The starting design is a 92-residue minibinder that lays four strands and a loop against the helices of its target, a bacterial four helix bundle protein.

Target sequence: MTKQELENRLIDFAASIILLTITFEKNYAGNHLLGQITRSSTSPALNYGEAQSAESKKDFIHKMGICLKELRETFVCLKIIEKANLSTDHERLTRAKTEANQLISIFVSSIKTSKNNP

Starting binder sequence: SNRIAYRVKVTEEEKERLRWLIKEGGFEGAYDYVKELVKDFIERNGLESILEKKKKATIFAIESETEKVYIFQLDIELEDGDTHIFLIVLPQ

Structure prediction before any mutation:
């Protein structure tokens, strides 16, 4: 998978999450979770873009770590949405959880590889 | 700090205007109109205190070919650290 392909995948993930939020309950809990997941789902694409221009390997690993943290937060938000039944779009919710897990695995592996190759 | 997001609904005419602006000037060509739509939403919903307490505003757009949408996001960070996120979802 190329760097451009991963970046596009992160952008598509962010878009899919934002589309999922259309189906959220219009209440304080739904609005609060909307704010949390909007930030955590868009941040990985932005930080991955910055990681491509990193000035050092340490800076790259740091920015990749931010991506991973935000993807994990997104995954937790998706589980809360599911358990609290806050969305009617169950198919998109399932696809988003699957994609989040796959993206998490990619970033874990990429960070591990970067730490092992000084 | 709290993050609250709002979905700004737009009319079919407003969608057509956004598509035209994107065609003529890219996403940056649409930002002023997006800001106008958000301002109108704020006024209609009694949220003017957001503008009074604004510290910083950031605007960007997401284009997804897979989902066939443009998404405009305007973040308004308040002096107290809270952020209000305004979203316009525009089908391509």
């Amino acid at each position: 998978m190329t760097k451009q392909e991963l970046e596009n995948r992160l952008i598509d993930f962010a878009a899919s999450i934002i589309l999922l939020t259309i189906t959220f309950e219009k209440n304080y809990a739904g609005n609060h979770l909307l704010g949390q997941i909007t930030r955590s789902s868009t941040s990985p694409a932005l930080n991955y873009g910055e990681a491509q221009s990193a000035e050092s390997k340490k800076d790259f690993i740091h920015k990749m770590g931010i991506c991973l943290k935000e993807l994990r937060e997104t995954f937790v938000c998706l589980k809360i949405i599911e358990k609290a039944n806050l969305s009617t779009d169950h198919e998109r919710l399932t696809r988003a959880k699957t994609e989040a897990n796959q993206l998490i695995s990619i970033f874990v592996s990429s960070i591990k590889t970067s730490k092992n190759n000084p | 700090s709290n993050r609250i997001a709002y979905r700004v609904k737009v009319t079919e005419e407003e969608k057509e205007r956004l598509r035209w602006l994107i065609k003529e000037g890219g996403f940056e060509g649409a930002y002023d109109y997006v800001k106008e739509l958000v301002k109108d939403f704020i006024e209609r919903n009694g949220l003017e205190s957001i503008l009074e307490k604004k510290k910083k505003a950031t605007i960007f757009a997401i284009e997804s070919e897979t989902e066939k949408v443009y998404i405009f996001q305007l973040d308004i960070e308040l002096e107290d650290g809270d952020t209000h996120i305004f979203l316009i979802v525009l089908p391509q």

Binder strand 1 runs past target I22, L34, G35, Q36 and R39, while strands 3 and 4 cover target A15, I18, L19 and T38. Binder S64 and T66 hydrogen-bond to target D12, and binder E67 forms a salt bridge with target R92. All structures and binding outcomes here are computed, with nothing measured experimentally. Each candidate is made from, and compared with, the best design so far, called the template.

The first candidate carries R3Y in strand 1, where the arginine lies against target G35 and R39 and hydrogen-bonds to Q36. Upon this change, the complex is predicted to form far more readily. The tyrosine rests against all three residues, without the hydrogen bond. It probably helps by keeping the surface covered while removing a positive charge beside target R39. This candidate becomes the template.

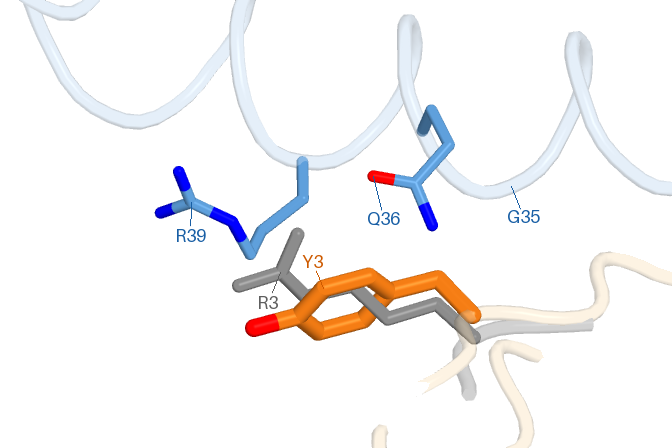
Binder R3Y beside target G35, Q36 and R39, with the old side chain in gray, the new one in orange and target residues in blue. These views use one predicted model apiece and draw its polar contacts as dashes; the text follows the consensus of the predictions, so the two can differ.

The next candidate combines A61G, at a strand 2 position with no stable target contact, and I85M in strand 4, where isoleucine touches target T38. The computed verdict is beneficial. G61 makes no lasting contact, but M85 spans target G35, T38 and R39, and binder I62 now meets target I11 and A15. Either the longer side chain or an adjustment of strand 2 could be responsible. Both changes are carried forward.

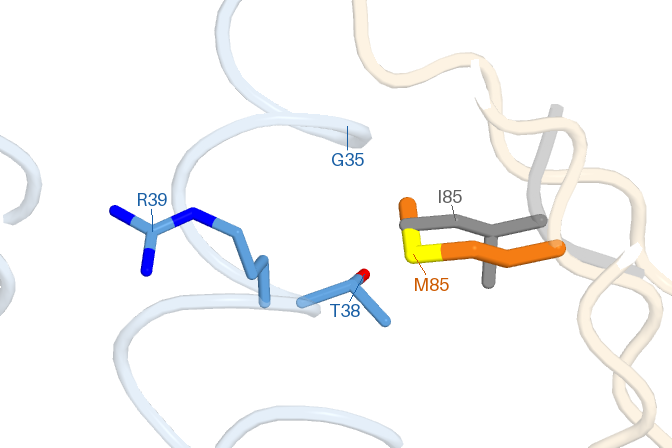
Binder I85M beside target G35, T38 and R39.

R7F replaces a strand 1 arginine that leans on target I22, and comes with F41Y in helix 2, off the interface. Within the binder, these changes leave predicted affinity about the same. F7 touches target T21, I22 and L34, and Y41 stays out of contact. The wider nonpolar contact brings no evident gain, and the template stands.

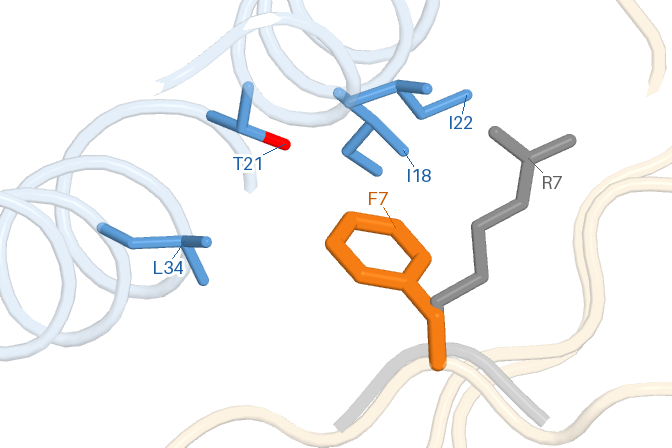
Binder R7F with target I18, T21, I22 and L34.

E65F is built from the template at a loop glutamate that only grazes target D12. It is predicted to be neither the stronger nor the weaker binder. The phenylalanine is just as peripheral, which likely explains the indifference, and it is not kept.

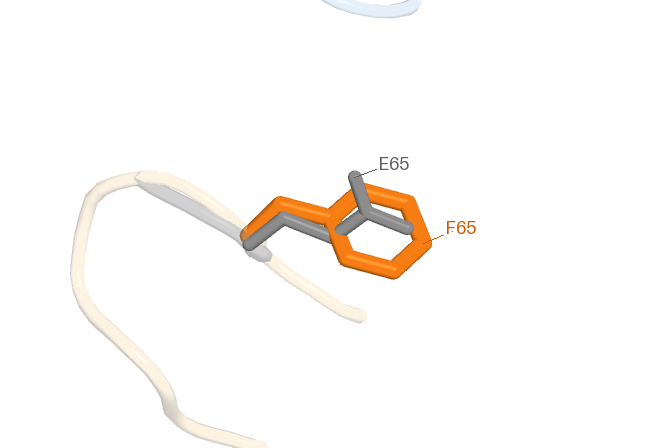
Binder E65F, with no target residue near enough to draw.

M85V shortens the strand 4 side chain lying across target G35, T38 and R39. All told, this candidate is predicted to bind far more weakly. Valine only brushes T38 and seems too short to fill the space, so the template retains methionine.

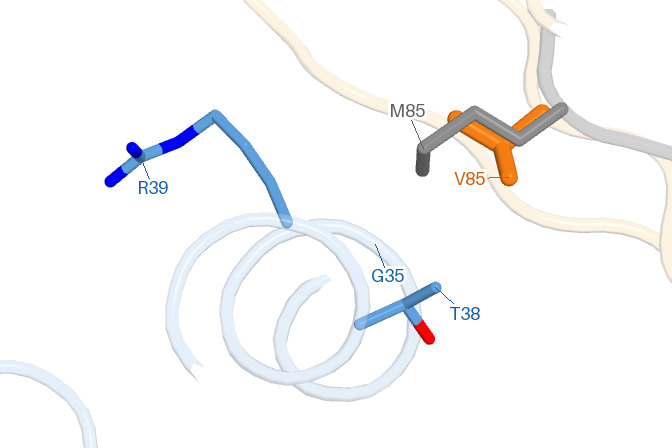
Binder M85V beside target G35, T38 and R39.

D75N removes a negative charge from a strand 3 position that has no persistent target contact. Upon this change, the modelled complex forms about as readily. The asparagine does not engage the target either, and the template is unchanged.

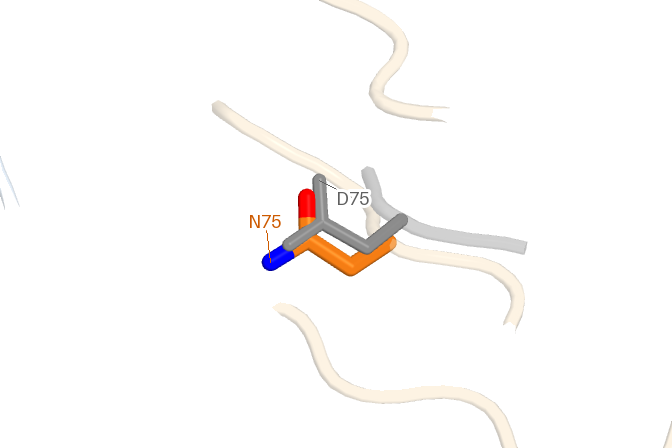
Binder D75N, with no target residue close enough to show.

T66W and L87P together replace the loop threonine bonded to target D12 and a strand 4 leucine resting on target T38. The predicted verdict is strongly detrimental, and the binder cannot be placed reliably on the target. Proline lacks the backbone NH used in strand pairing, and tryptophan lacks threonine's hydroxyl, so either or both may be at fault. Neither is kept.

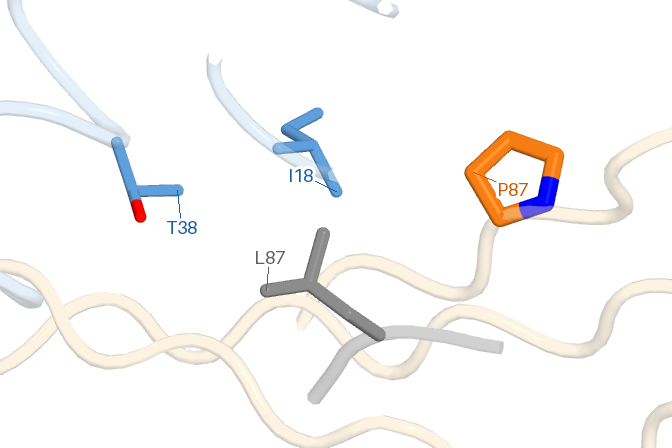
Binder L87P, overlaid on the template's pose, with target I18 and T38.

I71W enlarges a strand 3 residue seated against target A15 and I18. Within the binder, this change decreases predicted affinity. Tryptophan keeps those partners and adds target A14 and T42, while binder A5 gains target T38 and binder I62 loses target A15. The large ring may disturb the neighboring fit despite touching more residues. Isoleucine stays.

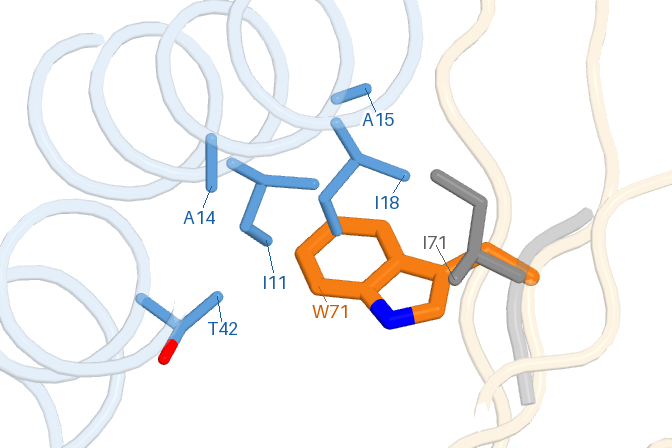
Binder I71W among target I11, A14, A15, I18 and T42.

Y3L is built from the template by replacing the tyrosine that covers target G35 and R39. It is expected to bind about equally well. Leucine contacts target G35, Q36 and R39, suggesting that a sizable uncharged side chain serves here without being aromatic. The template keeps tyrosine.

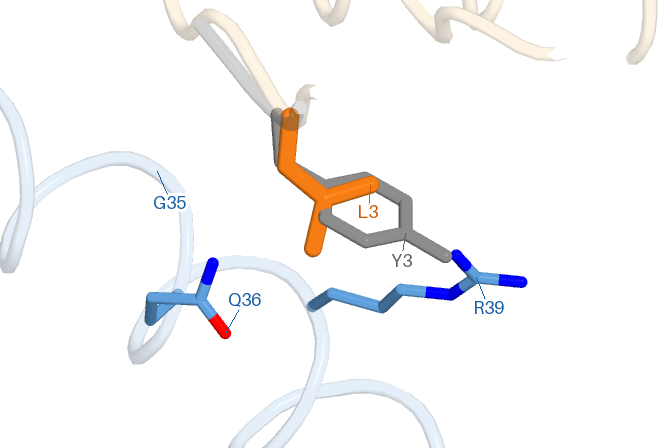
Binder Y3L beside target G35, Q36 and R39.

A5K puts a long, charged side chain in strand 1, where alanine touches target L34. All told, the candidate binds far more weakly in the prediction. Lysine contacts target L34 and hydrogen-bonds to T21, but the binder shifts. Binder F60 reaches target I18, and binder E65 and T66 gain backbone hydrogen bonds to target D12, while binder Y3, E67 and M85 lose target R39, S16 and G35, respectively. There is probably too little room for lysine in the original pose, and alanine is retained.

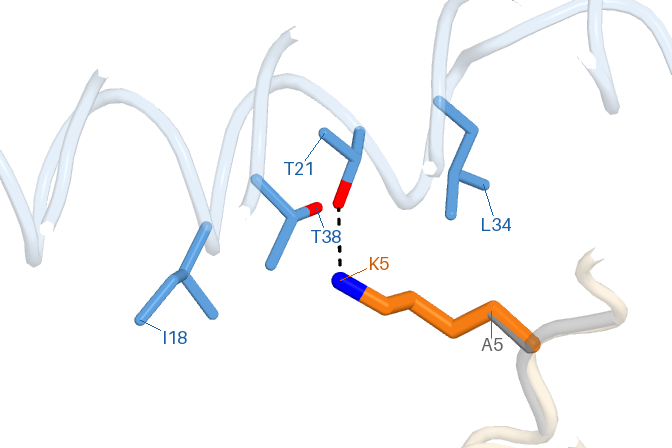
Binder A5K, with the template overlaid on the new pose, near target I18, T21, L34 and T38.

Y3T is paired with E67S. The tyrosine covers target G35 and R39, and the loop glutamate lies along target A15, S16 and L19 while pairing with R92. Upon these changes, the complex is predicted to form far less readily. T3 touches only G35, S67 scarcely reaches L19, and the salt bridge is gone. Binder M85 also loses target G35, and binder L87 loses target T38. Shortening at either site could contribute, and both changes are dropped.

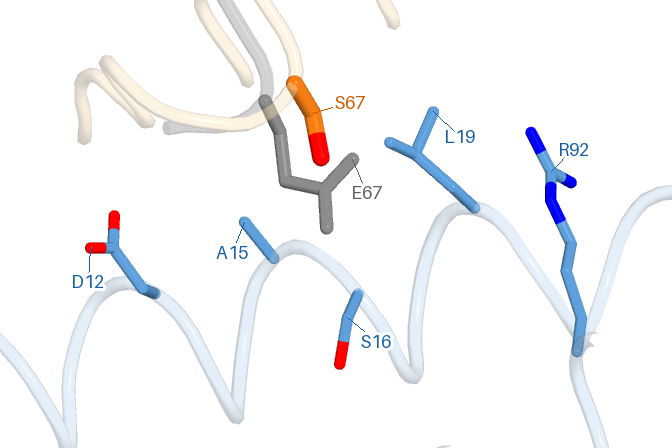
Binder E67S with target D12, A15, S16, L19 and R92.

Y3F and E67R alter the same two residues, removing the hydroxyl from the ring over target G35 and R39 and reversing the charge facing target R92. The computed verdict is detrimental. F3 preserves the tyrosine's contacts, whereas R67 touches target S16 and L19 and forms its salt bridge with D12 instead of R92. The contacts point to the charge reversal, although this pair does not isolate it. The template stands.

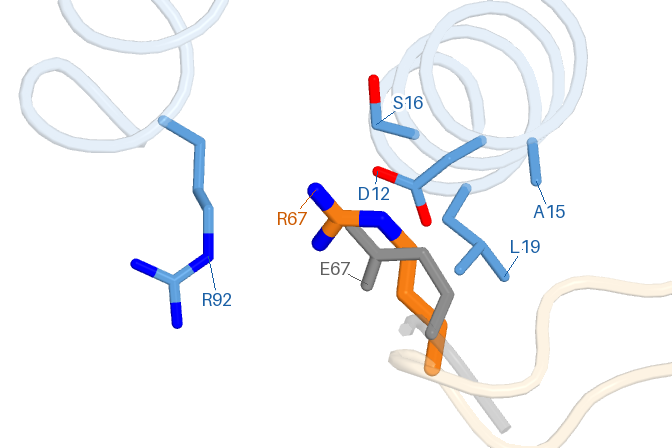
Binder E67R with target D12, A15, S16, L19 and R92.

R7H replaces the strand 1 arginine that rests on target I22. Within the binder, this change increases predicted affinity. Histidine keeps that contact and hydrogen-bonds to target T21, and binder A5 now reaches target T38. Since the candidate with phenylalanine here showed no gain, the polar bond plausibly matters more than adding a ring or removing a charge. R7H joins the template.

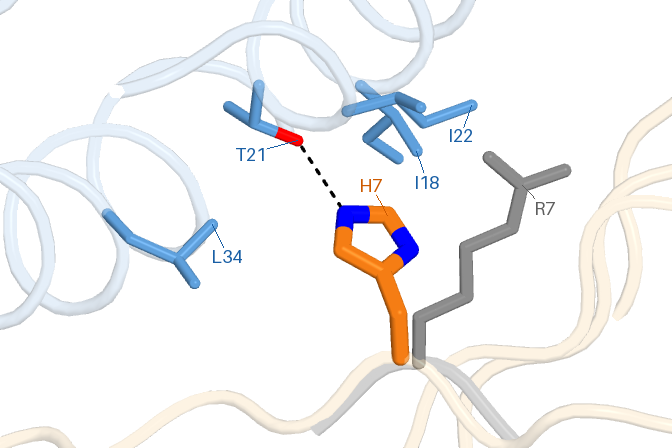
Binder R7H with target I18, T21, I22 and L34.

S64M is built from this template at the strand 2 serine that hydrogen-bonds to target D12. It is predicted to be much the weaker binder, and no dependable bound arrangement emerges. Methionine cannot replace the hydroxyl's bond to the carboxylate and may also be too bulky for the site. Serine stays.

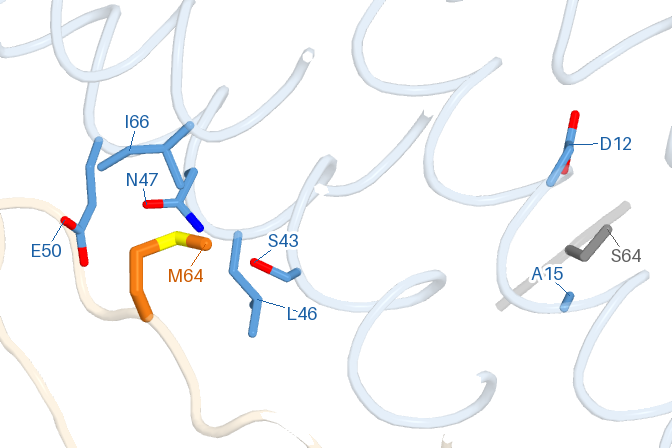
Binder S64M, overlaid on the template's pose, with target residues including D12, A15, S43 and L46.

E67R alone replaces the glutamate that touches target S16 and L19 and pairs with R92. All told, this candidate is expected to bind more weakly. Arginine keeps S16 and L19 but again turns to target D12, and binder T66 loses its hydrogen bond to that residue. The new salt bridge apparently does not make up for the one surrendered, and it may compete with the threonine. Glutamate is retained.

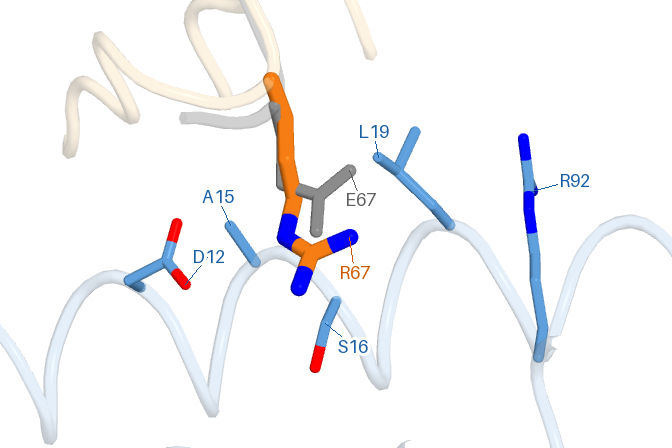
Binder E67R beside target D12, A15, S16, L19 and R92.

Y3Q and T66F replace the tyrosine over target G35 and R39 and the threonine bonded to target D12. Upon these changes, the modelled complex forms far less readily, and its geometry is too uncertain to assign contacts. Both candidates with an aromatic residue at binder position 66 fare badly, hinting that the small hydroxyl side chain matters, but each carries a second change. The template is unchanged.

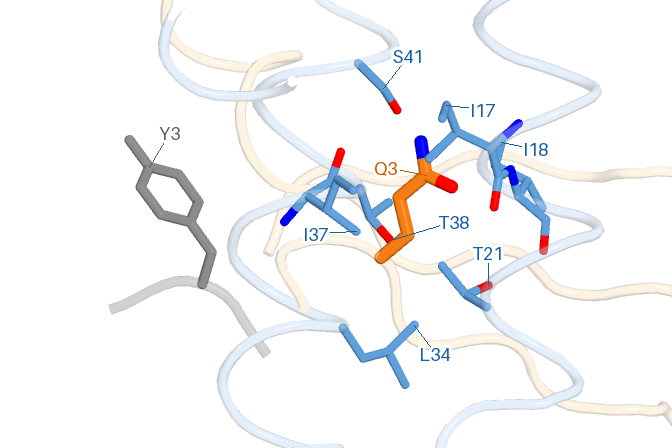
Binder Y3Q, overlaid on the template's pose, with target residues including I18, T21, L34 and T38.

M85I restores isoleucine where methionine spans target G35, T38 and R39, and Q92A alters the binder's terminal residue, which has no stable target contact. The predicted verdict is inconsequential. I85 touches only T38, A92 remains uninvolved, and binder A5 and I62 lose target T38 and A15, respectively. The contacts do not explain why these losses cost so little, and the result cautions against crediting the earlier gain to methionine alone. Neither change is adopted.

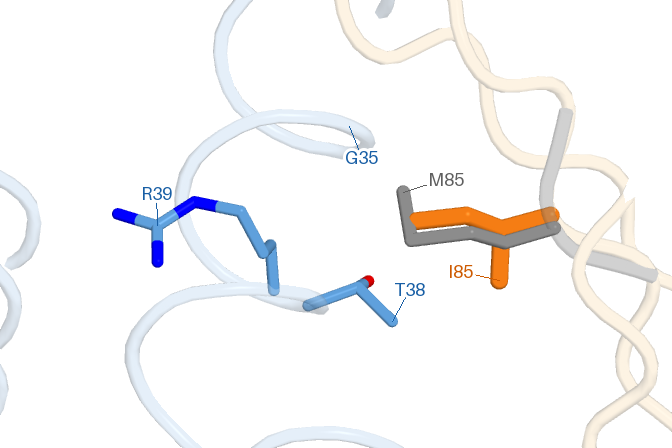
Binder M85I beside target G35, T38 and R39.

Y3L returns together with I4M in strand 1, where the tyrosine covers target G35 and R39 and the isoleucine just skims G35. Within the binder, the pair does not appreciably alter predicted affinity. L3 again meets target G35, Q36 and R39, and M4 remains marginal, consistent with leucine standing in for the ring. The template stands.

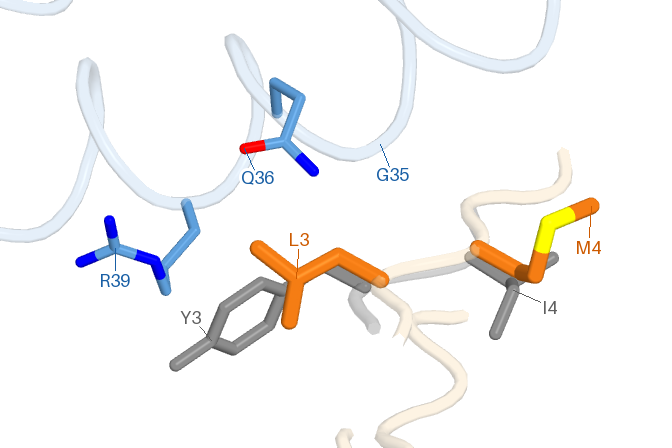
Binder Y3L and I4M beside target G35, Q36 and R39.

The best design overall carries R3Y, R7H, A61G and I85M. It is predicted to bind far better than the starting design, and its interface is modelled with confidence.

Final binder sequence: SNYIAYHVKVTEEEKERLRWLIKEGGFEGAYDYVKELVKDFIERNGLESILEKKKKATIFGIESETEKVYIFQLDIELEDGDTHMFLIVLPQ

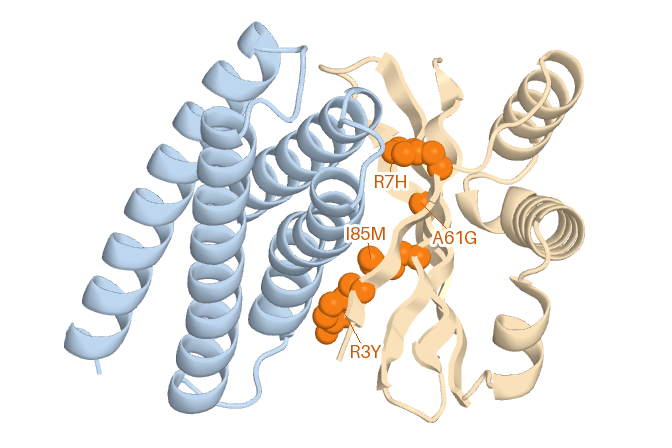
The final complex, with the target in pale blue, the binder in pale orange and side chains that differ from the start as orange spheres.

Against this target, the predictions favor a closely fitted, largely nonpolar sheet face with a few specific polar contacts. Binder position 3 does best with a sizable uncharged residue, tyrosine or leucine, over target G35 and R39. Position 5 suits a small alanine against target L34 and T38, and position 85 accepts methionine or isoleucine at target T38. Binder F60, I62, V69, I71 and L87 complete the nonpolar face over target I11, A15, I18, L19, T38 and L46. The favored polar partners are histidine at binder position 7 for target T21, small hydroxyl side chains at 64 and 66 for target D12, and glutamate at 67 for target R92.

The predictions disfavor arginine at binder positions 3 and 67, lysine at 5, methionine at 64, tryptophan at 71 and valine at 85. Threonine or glutamine at 3, aromatics at 66, serine at 67 and proline at 87 are also suspect, though seen only in paired changes. Touching more target residues is not enough by itself: the predictions favor side chains that fit their site while preserving the contacts around them.